Designing a nanobody against a RelE/ParE family toxin

The target, a type II toxin-antitoxin system RelE/ParE family toxin from Streptomycetaceae, is modelled as this sequence: MSRYRITYSHRAETGLASLAPGVRTQVESQIARSVGNDPYGHGSAPVGKDKDLRDATIGRFVIIRYKITSNALVVTVLRAVAPW

The starting binder is a 125-residue nanobody: QVQLVESGGGVVQTGDSLMLSCTVSGHISSIDVVGWFRQTPRKQREFVAAIFVSSGIAIYGNSVKGRFTVSRDNAKNMVYLRMNSLKPEDTAVYFCAVLIFTDDESDSANGYDYWGQGTQVTVSS

Predicted complex (target, then binder):
Amino acid sequence: MSRYRITYSHRAETGLASLAPGVRTQVESQIARSVGNDPYGHGSAPVGKDKDLRDATIGRFVIIRYKITSNALVVTVLRAVAPW
Amino acid sequence: QVQLVESGGGVVQTGDSLMLSCTVSGHISSIDVVGWFRQTPRKQREFVAAIFVSSGIAIYGNSVKGRFTVSRDNAKNMVYLRMNSLKPEDTAVYFCAVLIFTDDESDSANGYDYWGQGTQVTVSS
Repeated sequence: MSRYRITYSHRAETGLASLAPGVRTQVESQIARSVGNDPYGHGSAPVGKDKDLRDATIGRFVIIRYKITSNALVVTVLRAVAPW
Repeated sequence: QVQLVESGGGVVQTGDSLMLSCTVSGHISSIDVVGWFRQTPRKQREFVAAIFVSSGIAIYGNSVKGRFTVSRDNAKNMVYLRMNSLKPEDTAVYFCAVLIFTDDESDSANGYDYWGQGTQVTVSS
């Protein structure tokens, strides 16, 4: 259980679909445990001046950008990309 | 449109250092990630490193981790790849590429959007 509900945009789901199914499951689980419990955490950085729009790496390989809606306790993953 | 030009390639000796530059021009405020790749004639393109333009978070391929460093200078619209402890196996054409995140759901490609022409790096034994 995470403190934040994790939702995925269509673009993020399309990006995750490019991963092997086992890898996708591991990435989604890591997002829930890390971003879902501490979305402002050390492994992420704000995009420009927007503290609620964040970039992070998951599992050393996947890049995500996500939006925090803190008053609703929701994180929306906007993009998920394997850089190779 | 975004244009990419790599520079800094050349012939060096095993153990040398070299710094490549990627100059980004055009509508650069939309660029989210710059990646470095390398290609040899008989192998598929290999991921080398990438950097988030806004945050500076960097990712490295396993074969170069600890030897290569990617950095950016947003004021100059440049991204750099510093290559230390070069080996003959690092010989390749090096490309920079950009990834642009968009809100348009119809543009859900996972690949990099624009590519440079490449710069040759040759490491002699």

The site centres on target strands bearing Asp55, Thr57, Ile63, Arg65, Arg79 and Val81. Around them lie Arg11 on a helix, a loop from Ala45 to Gly48, Arg60, and a tail ending in Pro83 and Trp84. The binder meets this surface with its variable loops, CDR1, CDR2 and CDR3, and part of its framework. Numbering runs sequentially along each chain rather than following an antibody scheme.

Every structure and binding effect here is computed; nothing has been measured. Each candidate makes one or two swaps in the current lead, the best design so far, and is compared with it.

1. Variant p.Val33Asn has lower predicted affinity than the current lead, here the starting binder. Val33, in CDR1, rests against the target's Ile63, whereas the variant cannot be placed reliably on the target. Asparagine is a polar substitute in a hydrophobic contact, so it probably gives up water without finding a good hydrogen-bond partner. Valine stays.

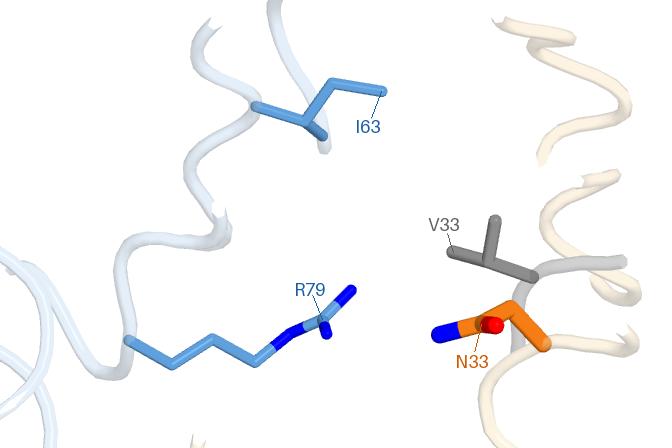
The p.Val33Asn swap beside target Ile63 and Arg79, with the old side chain gray, the new one orange and target residues blue. Each close-up shows one of several predicted models, with close polar atoms joined by dashes; the text goes by what most predictions agree on, which may be fewer bonds.

2. Carrying p.Ser54Ala and p.Tyr112Pro, the modelled complex appears about as stable as the current lead's. In CDR2, Ser54 hydrogen-bonds to the target's Gly48 backbone; in CDR3, Tyr112 lies against target Pro83 and bonds to its backbone. Both replacements only graze the target, but the binder's Asp103 gains a backbone hydrogen bond with Arg11, which may compensate. Neither swap is kept.

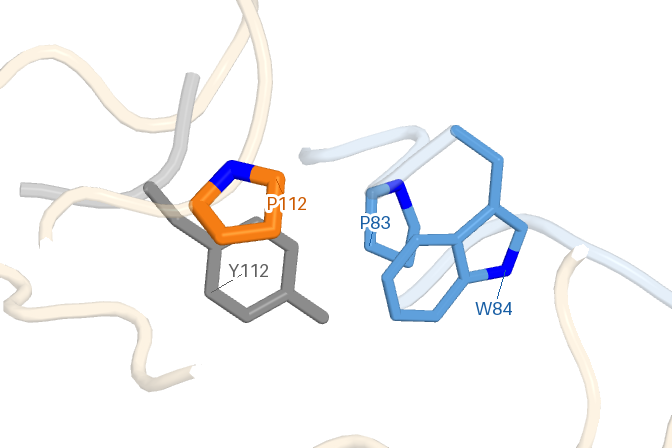
The p.Tyr112Pro swap near target Pro83 and Trp84.

3. With p.Glu105Leu and p.Ser108Asn in CDR3, predicted binding stays roughly put. Glu105 leans on the target's His10, and Ser108 has no lasting partner; both new residues merely brush target Arg11. A hydrogen bond from framework Asn62 to target Arg60 also disappears, suggesting that neither it nor the His10 contact is essential. The lead is unchanged.

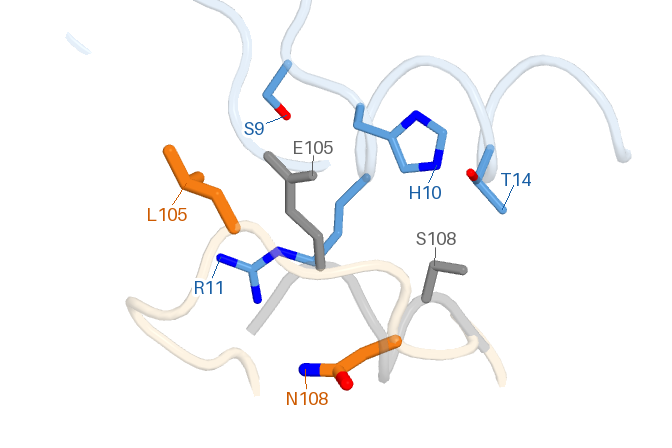
The p.Glu105Leu and p.Ser108Asn swaps near target His10, Arg11 and Thr14.

4. In the p.Phe52Arg and p.Ala109Glu variant, the binder's predicted hold is much weaker. Phe52, in CDR2, covers the target's Asp55 and Ile63, while Ala109 in CDR3 makes no consistent contact. No dependable arrangement emerges for the variant. Arginine might pair with Asp55, but it would also put charge over Ile63 and near target Arg65. That is a plausible cost, although Glu109 could share the blame. Both are dropped.

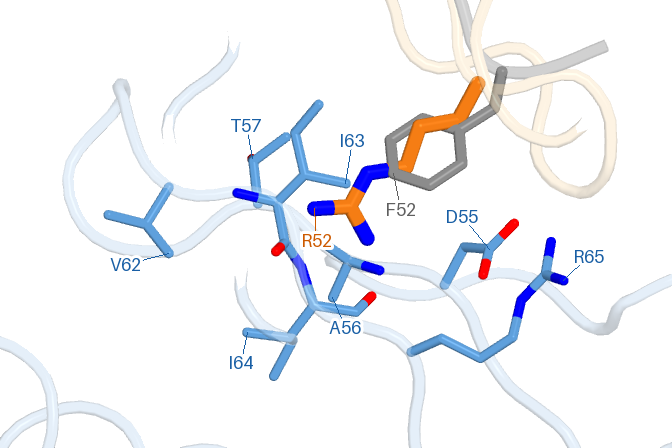
The p.Phe52Arg swap, overlaid on the lead's pose, with target Asp55, Ile63 and Arg65.

5. Variant p.Ser55Ala with p.Phe101Ala shows sharply decreased predicted affinity relative to the current lead. Ser55 in CDR2 only skims the target, but Phe101 in CDR3 nestles against target Arg65, Arg79 and Val81. An aromatic ring suits both the valine and the long arginine side chains, and alanine cannot fill that space. The variant's position is uncertain; losing the ring is the likelier cause, and the pair is discarded.

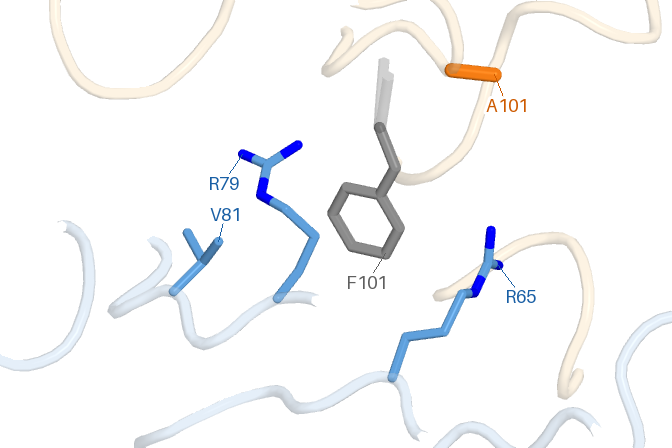
The p.Phe101Ala swap, overlaid on the lead's pose, with target Arg65, Arg79 and Val81.

6. With p.Asp32Glu and p.Asp104Leu, the computed complex looks far less stable than the current lead's. Asp32 in CDR1 forms a salt bridge with the target's Arg65, and Asp104 in CDR3 lightly touches target Arg11. The variant has no well-defined docking. Glutamate keeps the charge but may overshoot its partner, while leucine removes an acid near an arginine. Either could matter, and both aspartates stay.

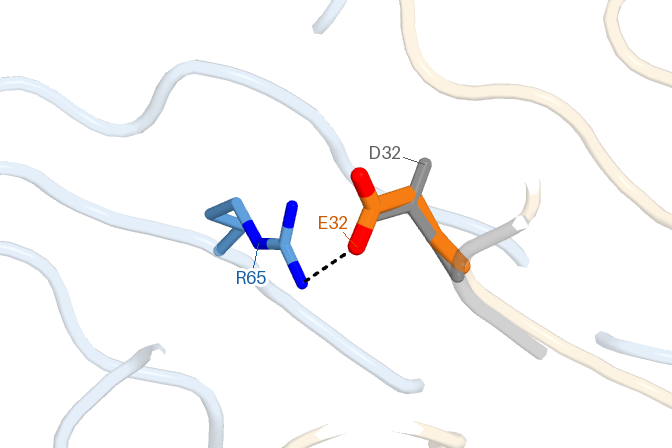
The p.Asp32Glu swap beside target Arg65.

7. Given p.Glu105Asp and p.Asn110Thr in CDR3, binding is expected to hold about level. The shorter acid still rests on the target's His10. Asn110 skims several target residues, including Thr14, Ser18 and Val81, whereas threonine grazes only Ser18. Such glancing contacts seem to contribute little. Framework Lys65 also no longer sits close to the like-charged target Arg60, with no evident benefit. The lead stands.

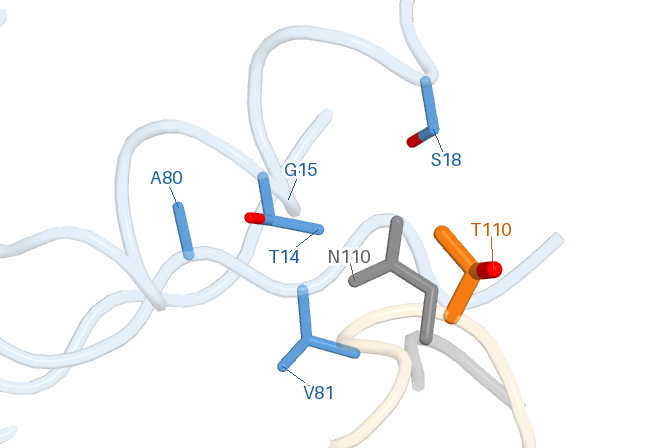
The p.Asn110Thr swap near target Thr14, Ser18 and Val81.

8. In the p.Ser108Val and p.Asn110Ser variant, the modelled grip is essentially unchanged. Val108 picks up faint contact with the target's His10 and Thr14, Ser110 has no steady partner, and the bond from binder Asn62 to target Arg60 is again absent. These CDR3 positions appear peripheral, and neither swap is carried forward.

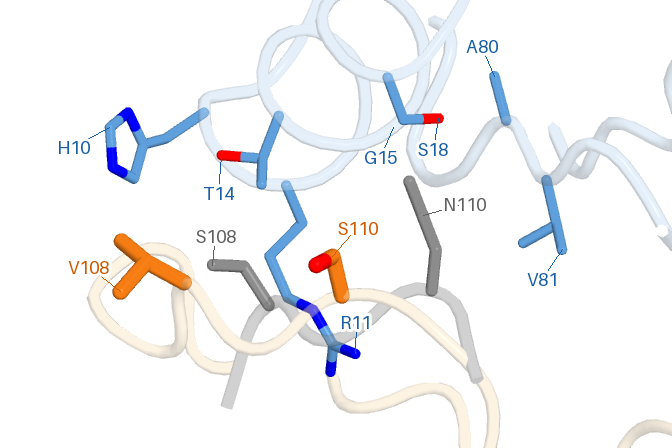
The p.Ser108Val and p.Asn110Ser swaps near target His10, Thr14 and Ser18.

9. Variant p.Phe101Tyr with p.Ala109Glu has predicted affinity far below the current lead's, and no trustworthy placement. Tyrosine keeps the ring that meets target Arg65, Arg79 and Val81, but adds a hydroxyl that may not fit. Be careful with that inference: Glu109 was also present in candidate 4, so it could contribute to both losses despite alanine's lack of steady contacts. Both swaps are set aside.

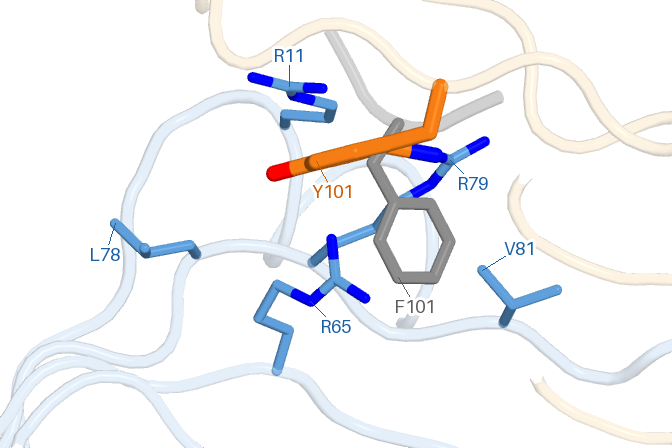
The p.Phe101Tyr swap among target Arg65, Arg79 and Val81.

10. Carrying p.Leu99Pro, the complex is predicted to be much less stable than the current lead's. Leu99, at the base of CDR3, makes only slight contact with target Arg79 and Val81, too little to explain why the variant finds no convincing pose. Proline restricts the backbone and lacks an amide hydrogen, so it may distort the loop that presents Phe101. Leucine stays.

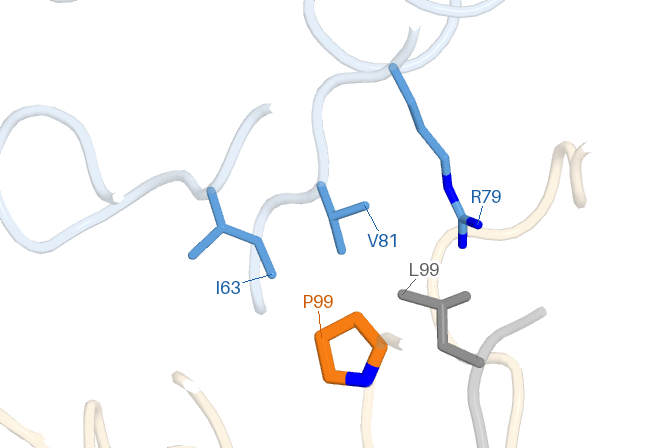
The p.Leu99Pro swap near target Ile63, Arg79 and Val81.

11. With p.Asp32Thr and p.Ser54Arg, predicted binding goes down, and the binder's placement becomes doubtful. Threonine cannot reproduce Asp32's salt bridge with target Arg65, while arginine replaces the small serine that bonds to target Gly48. Together with candidate 6, this suggests that aspartate matters at binder position 32, though neither candidate tests it alone. The lead is retained.

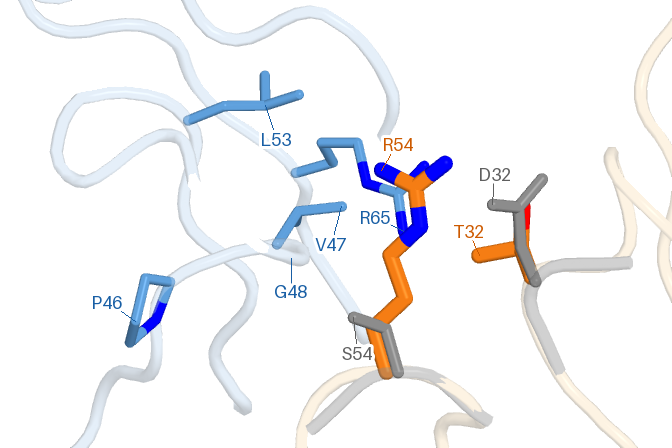
The p.Asp32Thr and p.Ser54Arg swaps, overlaid on the lead's pose, with target Val47, Gly48 and Arg65.

12. In the p.Asp107Thr and p.Ser108Asp variant, the computed hold is about the same. Neither original CDR3 residue engages the target consistently. Both replacements brush target Arg11, and Asp108 also approaches Arg79, but no salt bridge forms. Moving an acid toward arginines apparently achieves little by itself, and neither swap is kept.

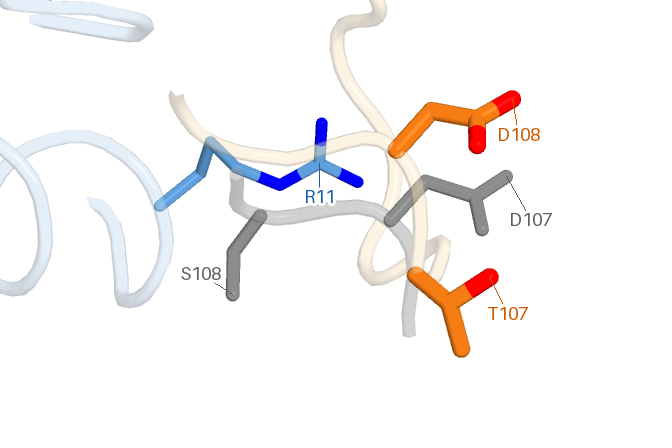
The p.Asp107Thr and p.Ser108Asp swaps near target Arg11, with the lead overlaid on the variant's pose.

13. Variant p.Ile57Val has higher predicted affinity than the current lead. In CDR2, Ile57 contacts target Ser44, Ala45 and Asp55; valine, one carbon smaller, sits on Asp55 and Ala56. The binder's Phe52 now also reaches target Ile64 and Arg65, although Tyr112 stops packing against Pro83. Trimming the side chain may let CDR2 settle better onto the strands. This becomes the current lead.

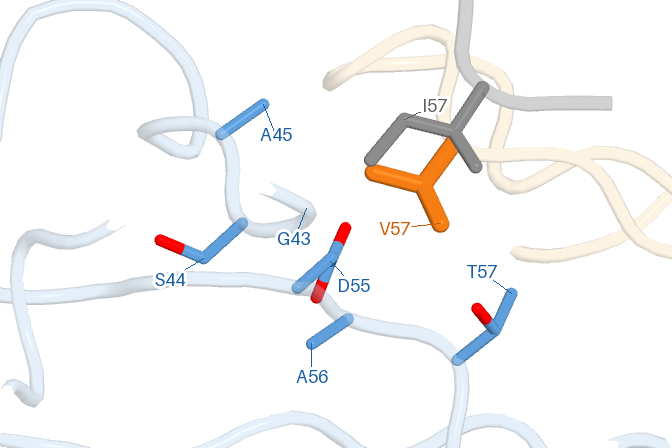
The p.Ile57Val swap near target Ser44, Ala45, Asp55 and Ala56.

14. Carrying p.Val57Ala and p.Glu105Ser, the modelled complex appears far less stable than the current lead's, with no reliable geometry. Glu105 only grazes target His10 and Arg11, and its position has already tolerated leucine and aspartate. Suspicion therefore falls on Ala57, which is probably too small to maintain valine's contact with target Asp55 and Ala56. Val57 and Glu105 remain.

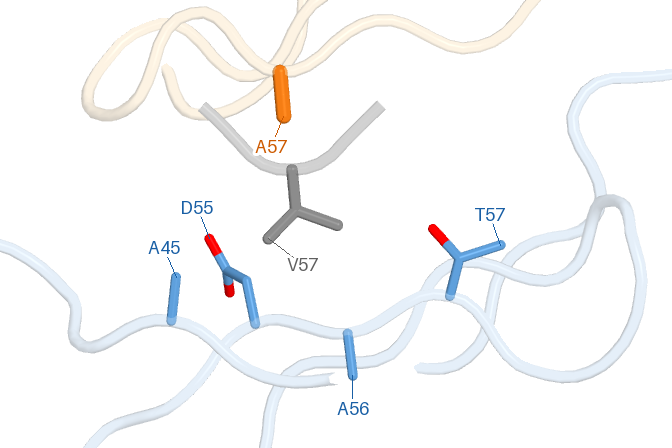
The p.Val57Ala swap near target Ala45, Asp55 and Ala56.

15. With p.Phe52Leu and p.Ala58Thr in CDR2, predicted binding goes up. Leu52 keeps the contacts with target Asp55 and Ile63 while giving up Ile64 and Arg65. Thr58, like alanine, scarcely meets target Thr57. Elsewhere, binder Ser55 settles against target Ala45, and Tyr112 regains its hydrogen bond to the Pro83 backbone. A smaller hydrophobic residue may seat the loop better, but the swaps cannot be credited separately. Both enter the current lead.

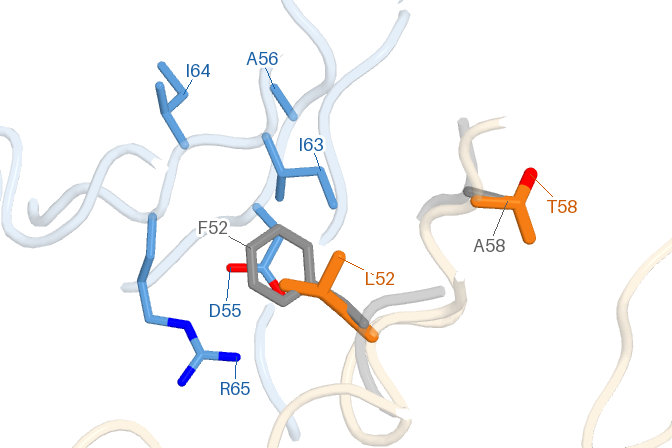
The p.Phe52Leu and p.Ala58Thr swaps with target Asp55, Ile63 and Arg65.

16. In the p.Phe101Met and p.Asp103Ser variant, the binder's expected hold is far weaker, and its orientation is unresolved. Flexible methionine replaces the flat ring against target Arg65, Arg79 and Val81. Serine removes the charge through which Asp103, in the current lead, forms a salt bridge with target Arg11. Either CDR3 change could be costly, and neither is adopted.

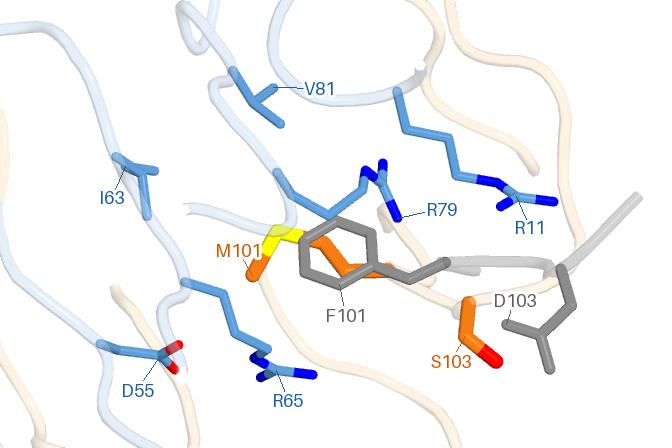
The p.Phe101Met and p.Asp103Ser swaps with target Arg11, Arg65, Arg79 and Val81.

17. Variant p.Ser54Lys with p.Ala109Phe shows increased predicted affinity over the current lead. In the lead, Ser54 bonds to target Gly48 backbone to backbone, so lysine can preserve that link while laying its chain against Val47. Its charge sits near target Arg65, an apparently tolerable drawback. Phe109 adds light contact with target Ala82 and Trp84, where alanine had no steady partner. The extra nonpolar contact may explain the gain, though neither swap is isolated. Both are kept.

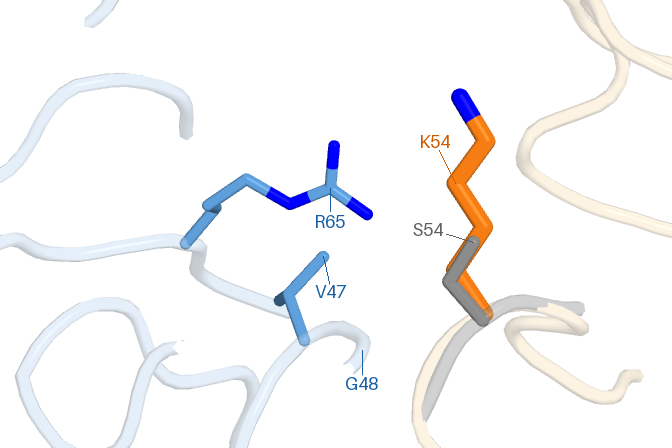
The p.Ser54Lys swap beside target Val47, Gly48 and Arg65.

The best design overall is candidate 17, which carries p.Phe52Leu, p.Ser54Lys, p.Ile57Val, p.Ala58Thr and p.Ala109Phe. Its interface is modelled with confidence, and it is predicted to bind far better than the starting nanobody.

Its sequence is: QVQLVESGGGVVQTGDSLMLSCTVSGHISSIDVVGWFRQTPRKQREFVAAILVKSGVTIYGNSVKGRFTVSRDNAKNMVYLRMNSLKPEDTAVYFCAVLIFTDDESDSFNGYDYWGQGTQVTVSS

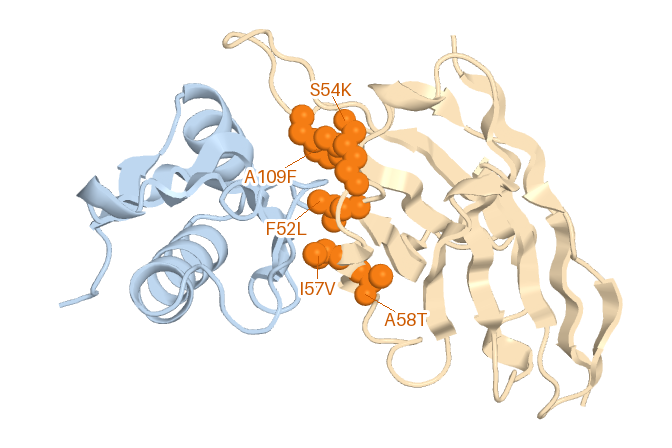
The final complex, with the target pale blue, the binder pale orange and side chains that differ from the start as orange spheres.

What does this target want? The predictions favor close-fitting, mostly nonpolar cover for its strands. On the binder, that means phenylalanine at 101 against target Arg65, Arg79 and Val81, and a hydrophobic residue such as leucine at 52 over Asp55 and Ile63. Position 57 does best with valine, which beats isoleucine in a direct comparison, while alanine seems too small. Valine is also preferred to asparagine at 33.

Around this core, the predictions favor binder Asp32 paired with target Arg65, backbone hydrogen bonds from binder Thr102 and Asp103 to target Arg11, and a residue at binder position 54 that keeps the Gly48 bond and reaches Val47, as lysine does. Framework Phe37, Phe47 and Ile59 cover the target's Pro83 and Trp84 tail, although no swap tests them. Binder positions 105, 107, 108 and 110 appear permissive but offer no predicted gain.

The predictions argue most directly against proline at binder position 99 and asparagine at 33. On the less certain evidence of paired swaps, they also discourage replacing Asp32 or Phe101, even conservatively, and placing arginine at 52 or glutamate at 109.